User: My starting design is an antibody Fv: VH: EVQLVQSGAEVKKPGESLKISCKGSGYSFTSKWIAWVRQMPGKGLEWMGMIFPDDSDTRYSPSFQGQVTISADKSITTAYLQWSSLKASDTAMYYCARDADDPEDGLGYWGQGTLVTVSS VL: DIVMTQTPLSSPVTLGQPASISCRSSQSLLSSDGDNMLSWLQQRPGQPPRLLIYKASNRASGVPDRFSGSGAGTDFTLKISRVEAEDVGVYYCMQDVKLPGTFGGGTKVEIK
Its target is Pesticidal crystal protein Cry22Aa Ig-like domain-containing protein: MNKLLQSLSALGVSATLVTPNLNADATTNTTPQIKGANDIVIKKGQDYNLLNGISAFDKEDGDLTDKIKVDGQIDTSKSGKYQIKYHVTDSDGAIKISTRYIEVK

Predicted complex (target, then binder):
């Protein structure tokens, strides 16, 4: 999927070039994204850093991982299902919240 | 029980400094945003800004940026709102507020308010 | 900033009759997760604000079922099905989809 497909786009050219710019999708780029907030199971007594594997990114601000706030806590000595919320706010004030559940067994 | 207890009423003159407080209890203080809200006499509510006490991340409404300082001392679970030089137009009721237990659910906990009166 | 416009400014209501309050926003309050980030607050005379409704339609804990919220996007309504004496006060809508958080101008509910 390859050099031949590029050459086909050139054939439609003659007088007017209309190329959609997918980089202009403002809807997906106006809020930050949080990755890694999946539900997980950990063992009772296991130490766990709530920010492990959690990252945030925004097209306009770039890497926001060091701006992630954590709401909630776990007690790894006690079995249970714990709700943790991660949130980040970009420089434009756009807010993203991601929820995960951590089960201690 | 979650409580936000604010410092008492203040009567000040223009040009004086002031720092009012909001002490949180009954929850993990460092894990929740604390917002400050102004209500001028006979007027509506105005969001001033907020702080995340864990790392002191502070966000201001453009209307209040540079006019006040928001801070927190997590060792005593207390947030602050501060003026370096009060104006008569700063006369208002000031509330602190915290998000509901689920932060998506709006401002669920409110302090009792601190009345600040600034007059010549 | 997202501008929040409330109507009416004042709503005098006969005791036991319904009240309806409108809130309109200058931008959609729909979050990327599909939630309408609109809250309703009640402020009784001499008291701090109290959360009534969150995410447009969910009643906060301890709020009577005569209070209901509806709407989406930019147009929202708070209804009180039968106004009681304790419902006198000022009602505010608030958005928290984007900083700075913003409030409507308030609607005073009073018994006539």
């Amino acid at each position: 999927m390859n050099k031949l497909l590029q050459s086909l786009s050139a054939l439609g050219v003659s007088a007017t070039l209309v190329t959609p710019n997918l980089n202009a999708d403002a809807t997906t780029n106006t809020t930050p994204q949080i990755k890694g907030a999946n539900d997980i199971v950990i063992k009772k007594g296991q130490d766990y850093n709530l920010l492990n594997g959690i990252s945030a990114f925004d097209k306009e601000d770039g890497d926001l991982t060091d701006k992630i706030k954590v709401d909630g806590q776990i007690d790894t000595s006690k079995s249970g299902k714990y709700q943790i919320k991660y949130h980040v706010t970009d420089s434009d004030g756009a807010i993203k919240i991601s929820t995960r559940y951590i089960e201690v067994k | 029980e979650v409580q936000l207890v604010q410092s008492g009423a203040e009567v000040k003159k223009p040009g004086e400094s002031l720092k009012i407080s909001c002490k949180g209890s009954g929850y993990s203080f460092t894990s929740k945003w604390i917002a400050w809200v102004r209500q001028m006499p006979g007027k509506g509510l105005e969001w001033m800004g907020m702080i995340f006490p864990d790392d002191s991340d502070t966000r201001y409404s453009p209307s209040f940026q540079g006019q006040v300082t928001i801070s927190a001392d997590k060792s005593i679970t207390t947030a602050y709102l501060q003026w370096s030089s009060l104006k008569a137009s700063d006369t208002a009721m000031y509330y602190c507020a915290r998000d509901a237990d689920d932060p998506e659910d709006g401002l669920g906990y409110w302090g009792q308010g601190t009345l600040v009166t600034v007059s010549s | 900033d997202i501008v929040m416009t409330q109507t009416p400014l004042s709503s005098p209501v006969t005791l036991g009759q319904p009240a309806s309050i409108s809130c309109r926003s200058s931008q959609s309050l729909l979050s990327s997760d599909g939630d309408n980030m609109l809250s309703w607050l009640q402020q009784r005379p001499g008291q701090p604000p109290r959360l009534l409704i969150y995410k447009a339609s969910n009643r906060a804990s301890g709020v009577p079922d005569r209070f209901s919220g509806s709407g989406a996007g930019t147009d929202f309504t708070l209804k009180i099905s039968r106004v009681e004496a304790e419902d006198v006060g000022v009602y505010y809508c608030m958005q928290d989809v984007k900083l700075p958080g913003t409030f409507g101008g308030g609607t005073k509910v009073e018994i006539k």
How does the antibody sit?

Advisor: It has no reliably predicted position on the target. Every structure and binding effect here is computed, not measured. H: and L: mark the antibody's heavy and light chains, and target residues have no prefix. Numbering runs sequentially along each chain. Each trial mutates the best design so far, called the template.

User: Would L:K98D, in CDR-L3, be preferred over the starting design?

Advisor: No, the start is predicted to bind better and remains the template. The mutation reverses a charge, but neither version docks convincingly, so contacts cannot explain the loss.

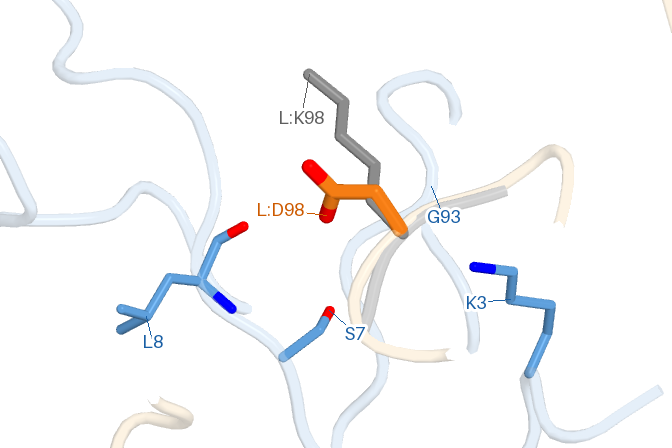
L:K98D with target Lys3, Ser7, Leu8 and Gly93 in blue, the old side chain in gray and the new in orange, the old binder overlaid on the new pose. These views use one predicted model apiece and draw its polar contacts as dashes; the text counts only contacts that most of the models share.

User: Tell me whether L:L99K, next door, gains or loses affinity.

Advisor: It gains predicted affinity and becomes the template. A defined pose emerges, with L:Lys99 lying against Ile95 and making a backbone-to-backbone hydrogen bond with Gly93. Lysine may suit this spot by offering a hydrocarbon stem for packing and a tip that tolerates water.

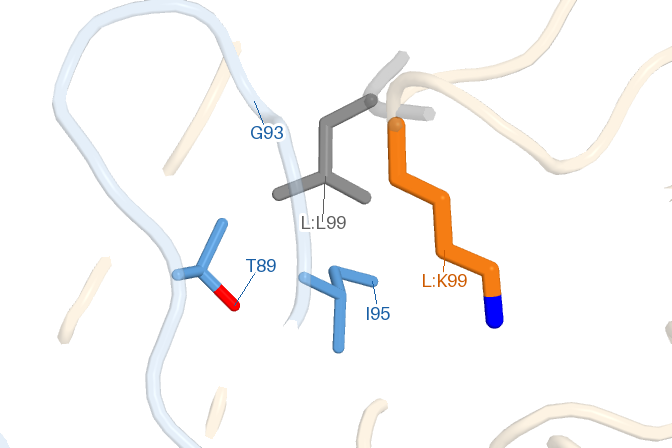
L:L99K with target Thr89, Gly93 and Ile95.

User: Is H:D102G, in CDR-H3, expected to enhance or reduce affinity?

Advisor: It is expected to reduce it. H:Asp102 forms a salt bridge with Lys85, whereas glycine only grazes Gln83 and Lys85. The antibody shifts, bringing L:Lys98 against Gly93 but pulling H:Pro103 and H:Glu104 off Ile97. Lost charge pairing and a looser loop may both contribute.

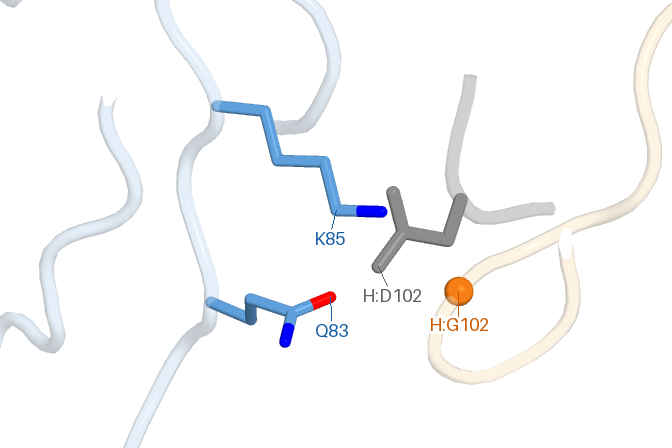
H:D102G with target Gln83 and Lys85, the old binder overlaid on the new pose.

User: Would H:F52Q, in CDR-H2, engage the target better than the template?

Advisor: No, the template is predicted to bind far better. H:Phe52 rests against Lys69 and His87, and with glutamine the antibody has no dependable pose. A flexible amide probably cannot replace the ring's broad packing surface.

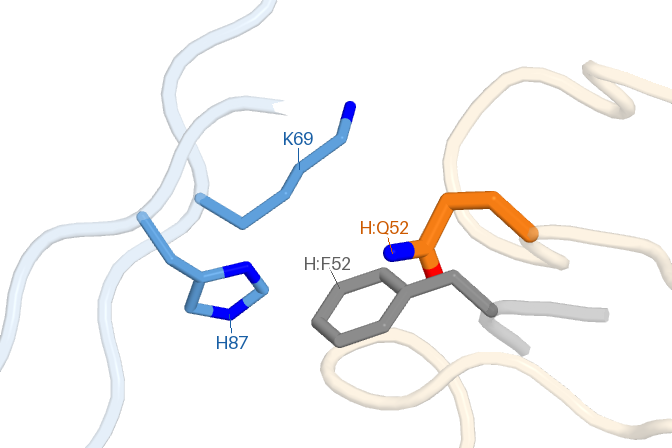
H:F52Q with target Lys69 and His87.

User: Does pairing H:E104Q in CDR-H3 with L:S32D in CDR-L1 gain or lose affinity?

Advisor: The pair gains predicted affinity, and both mutations enter the template. H:Gln104 keeps glutamate's contact with Ile97, adds packing against Ile95 and hydrogen-bonds to that residue's backbone. L:Asp32 still touches Thr31 but lacks serine's hydrogen bond to it. A neutral amide may suit the isoleucines better than a charge, though neither mutation can take the credit alone.

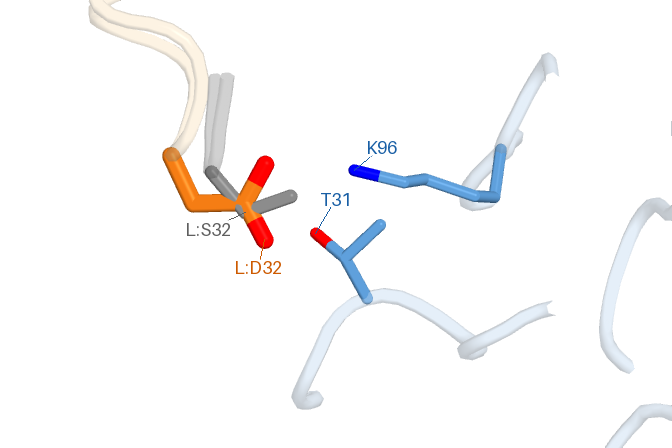
L:S32D with target Thr31 and Lys96.

User: Would the reversion L:K99L be expected to enhance or reduce affinity now?

Advisor: A reduction is expected, so lysine stays. Leucine keeps the Gly93 backbone bond and Ile95 contact and adds packing against Thr89 and Gly93. The pose shifts, and H:Trp33 gains a hydrogen bond to His87. These added contacts do not explain the loss, but the result agrees with the earlier preference for lysine.

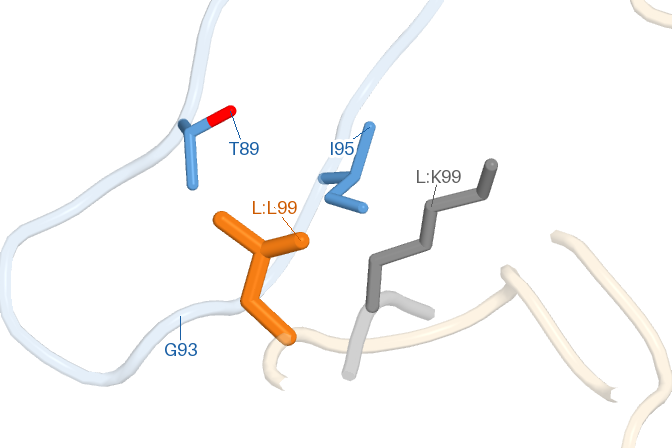
L:K99L with target Thr89, Gly93 and Ile95.

User: Would H:R59T in CDR-H2, together with L:K98N, be preferred over the template?

Advisor: No, modelled binding is far worse. In the template, H:Arg59 lies against Thr89 and hydrogen-bonds to the backbone of Thr89 and Asp90, while L:Lys98 touches Asp92 and forms a salt bridge with it. The variant cannot be placed reliably. Both replacements sacrifice reach and positive charge, and their effects cannot be separated.

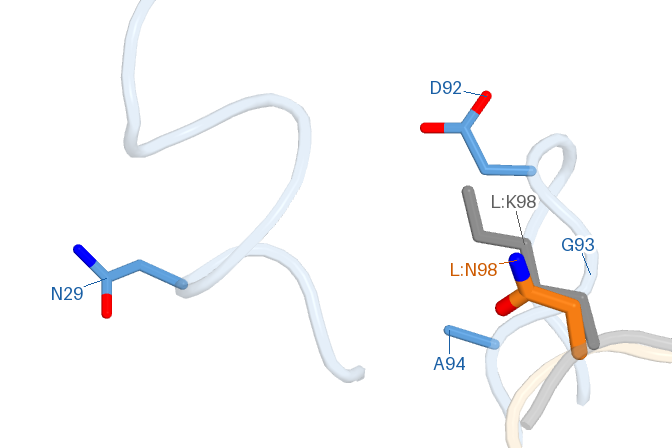
L:K98N with target Asn29, Asp92, Gly93 and Ala94.

User: Tell me whether H:D102W with L:D32S gains or loses affinity.

Advisor: It loses predicted affinity. H:Asp102 only skims Lys85 and Ile97 in this template, while tryptophan presses against Gln83 and Lys85. L:Ser32 trades aspartate's Thr31 packing for glancing contact with Thr31 and Lys96. As the antibody moves, H:Lys32 packs against Asp71 and L:Lys99 against Thr89, but H:Pro103 and H:Gln104 leave Ile97. The bulky ring may displace CDR-H3, although either mutation could be responsible.

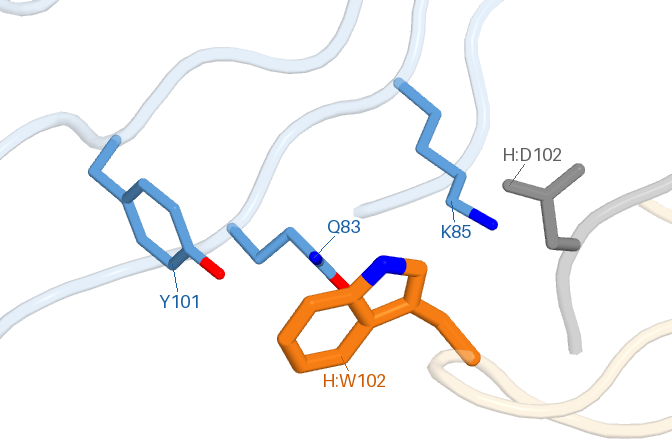
H:D102W with target Gln83, Lys85 and Tyr101, the old binder overlaid on the new pose.

User: Is H:D55S, in CDR-H2, expected to be affinity-enhancing or affinity-reducing?

Advisor: It is expected to be reducing. H:Asp55 makes a salt bridge with Lys69, which serine scarcely reaches. H:Lys32 gains packing against Asp71, but the positive H:Arg59 now sits near the positive Lys69. The aspartate probably helps balance those charges.

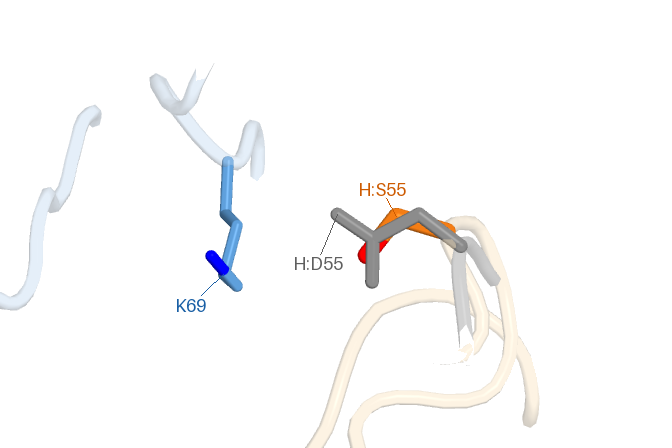
H:D55S with target Lys69.

User: Would L:D32E be preferred for engaging the target?

Advisor: No, predicted binding is about equal, so the template stays. The longer glutamate keeps the Thr31 packing and, in a shifted pose, hydrogen-bonds to Thr31 and Gln33. Such bonds may do little more than replace bonds to water.

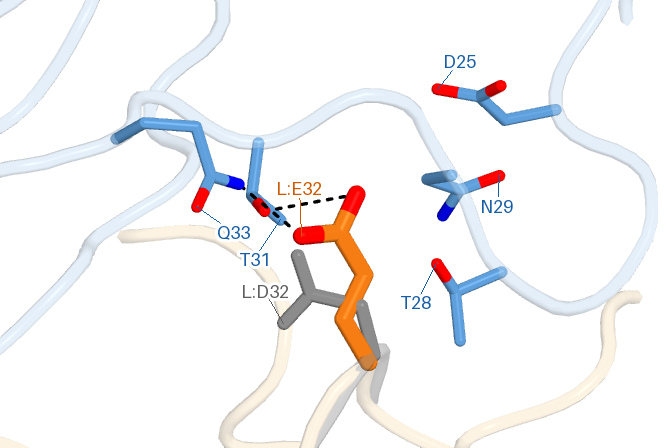
L:D32E with target Asn29, Thr31 and Gln33, the old binder overlaid on the new pose.

User: Does L:K98H gain or lose affinity?

Advisor: Neither; computed affinity is about unchanged, and the template keeps lysine. Histidine gives up the packing and salt bridge with Asp92 and settles against Gly93 and Ala94. L:Asp32 exchanges Thr31 for a salt bridge with Lys96, L:Val97 gains a backbone hydrogen bond with Ile95, and L:Lys99 meets Thr89. The Asp92 bridge appears replaceable, perhaps because these contacts compensate.

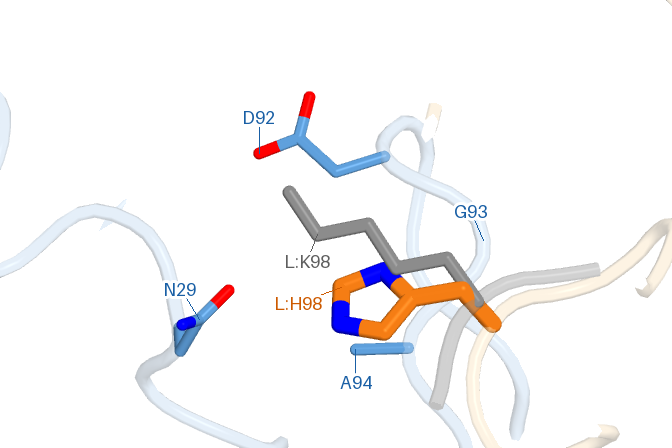
L:K98H with target Asn29, Asp92, Gly93 and Ala94.

User: Should I expect H:W33Q in CDR-H1, plus L:K98R, to enhance or reduce affinity?

Advisor: Expect a large reduction. H:Trp33 leans on Lys69, whereas glutamine makes no lasting target contact. L:Arg98 replaces lysine's packing and salt bridge at Asp92 with a hydrogen bond to its backbone. H:Asp54 takes over from H:Asp57 in packing and pairing with Lys69, and H:Asp102 packs against Lys85. Losing the aromatic ring is a plausible cause, but this trial does not isolate it.

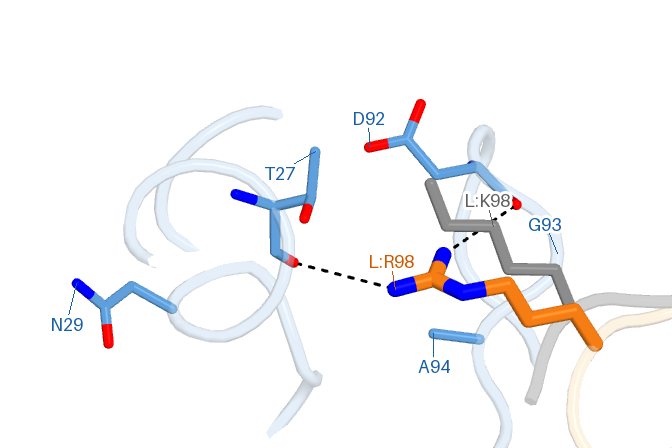
L:K98R with target Asp92, Gly93 and Ala94.

User: Would H:K32R, in CDR-H1, be preferred over the template?

Advisor: No, the predictions strongly favor the template. H:Lys32 forms a salt bridge with Asp71, and arginine leaves the antibody without a trustworthy pose. Since the charge is preserved, the longer reach or broader tip may be the problem.

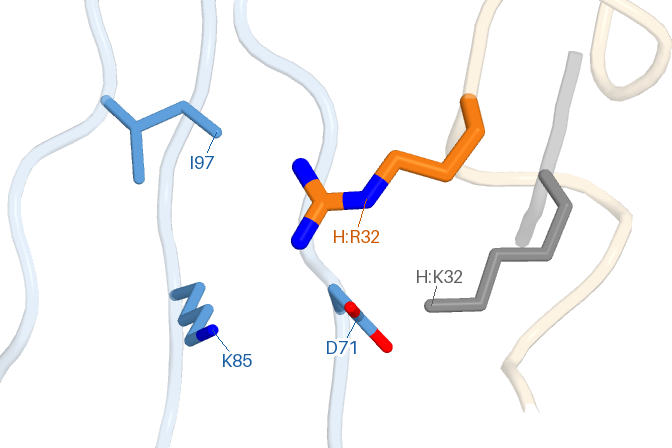
H:K32R with target Asp71, Lys85 and Ile97.

User: Tell me whether H:F52W gains or loses affinity.

Advisor: It gains predicted affinity and becomes the template. Like phenylalanine, tryptophan rests against Lys69 and His87. H:Trp33 gains a hydrogen bond to His87 and H:Asp101 a salt bridge with Lys85, although H:Asp102 approaches the like-charged Asp71 and H:Gln104 loses Ile97. Taken with the glutamine result, this suggests the site rewards a broad aromatic surface.

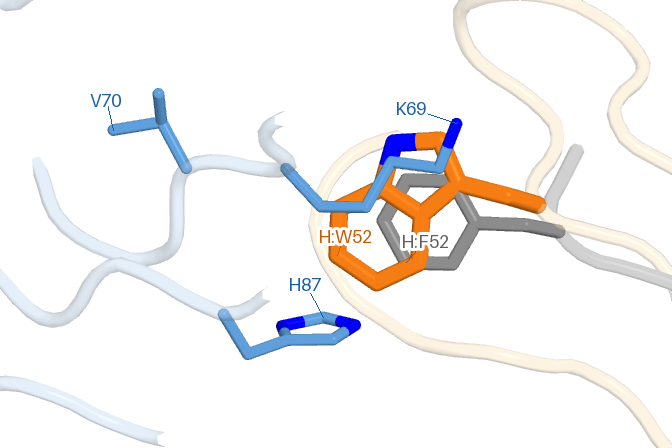
H:F52W with target Lys69, Val70 and His87.

User: Is H:R59H with L:K99N expected to enhance or reduce affinity?

Advisor: It is expected to reduce it greatly. Histidine loses arginine's hold on Thr89 and Asp90 and finds no stable contact. L:Asn99 retains the Gly93 backbone bond and Ile95 contact, and adds packing against Gly93. The pose shifts, separating H:Ser31 from Asp71 and breaking the bridge from H:Asp101 to Lys85, though H:Asp102 also moves clear of Asp71. Both trials replacing H:Arg59 fare badly, which suggests it matters, but each includes a second mutation.

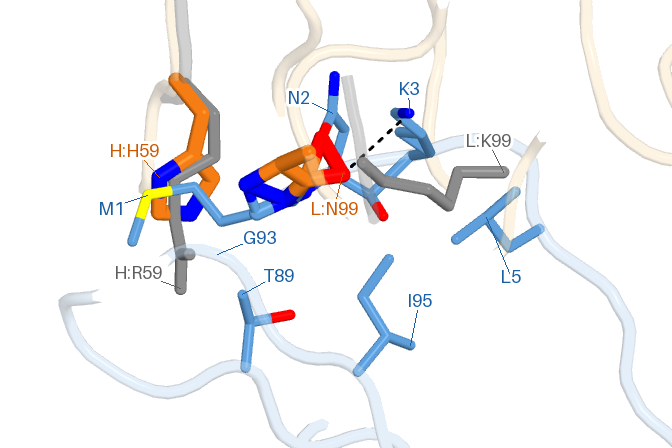
L:K99N and H:R59H with target Thr89, Gly93 and Ile95, the old binder overlaid on the new pose.

User: Which design is best overall?

Advisor: The one carrying H:F52W, H:E104Q, L:S32D and L:L99K. It has a confidently modelled interface and is predicted to bind far better than the start.
Its sequence is: VH: EVQLVQSGAEVKKPGESLKISCKGSGYSFTSKWIAWVRQMPGKGLEWMGMIWPDDSDTRYSPSFQGQVTISADKSITTAYLQWSSLKASDTAMYYCARDADDPQDGLGYWGQGTLVTVSS VL: DIVMTQTPLSSPVTLGQPASISCRSSQSLLSDDGDNMLSWLQQRPGQPPRLLIYKASNRASGVPDRFSGSGAGTDFTLKISRVEAEDVGVYYCMQDVKKPGTFGGGTKVEIK

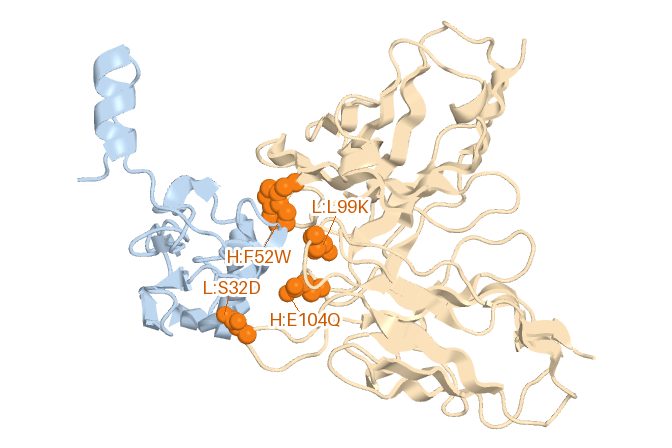
The final complex, with the target pale blue, the binder pale orange and side chains differing from the start as orange spheres.

User: What does this target want from a binder?

Advisor: On this site, made mostly of strands, the predictions favor aromatic packing surrounded by matched charges. H:Trp33 and H:Trp52 cover Lys69 and His87. Acids meet the target's lysines: H:Asp55 and H:Asp57 at Lys69, H:Asp101 and H:Asp102 at Lys85, and L:Asp33 at Lys96. H:Lys32 pairs with Asp71, and the long H:Arg59 reaches the backbone of Thr89 and Asp90. Uncharged H:Pro103 and H:Gln104 cover the patch formed by Ile95 and Ile97, while L:Lys99 is preferred to leucine beside Gly93 and Ile95. Several of these roles rest only on modelled contacts or paired mutations.

There is some latitude in the light chain, where L:Glu32 and L:His98 are tolerated. The predictions disfavor replacing the aromatics with glutamine, removing the acids H:Asp55 or H:Asp102, swapping H:Lys32 for arginine and, probably, shortening H:Arg59 or lifting CDR-H3 entirely off Ile97.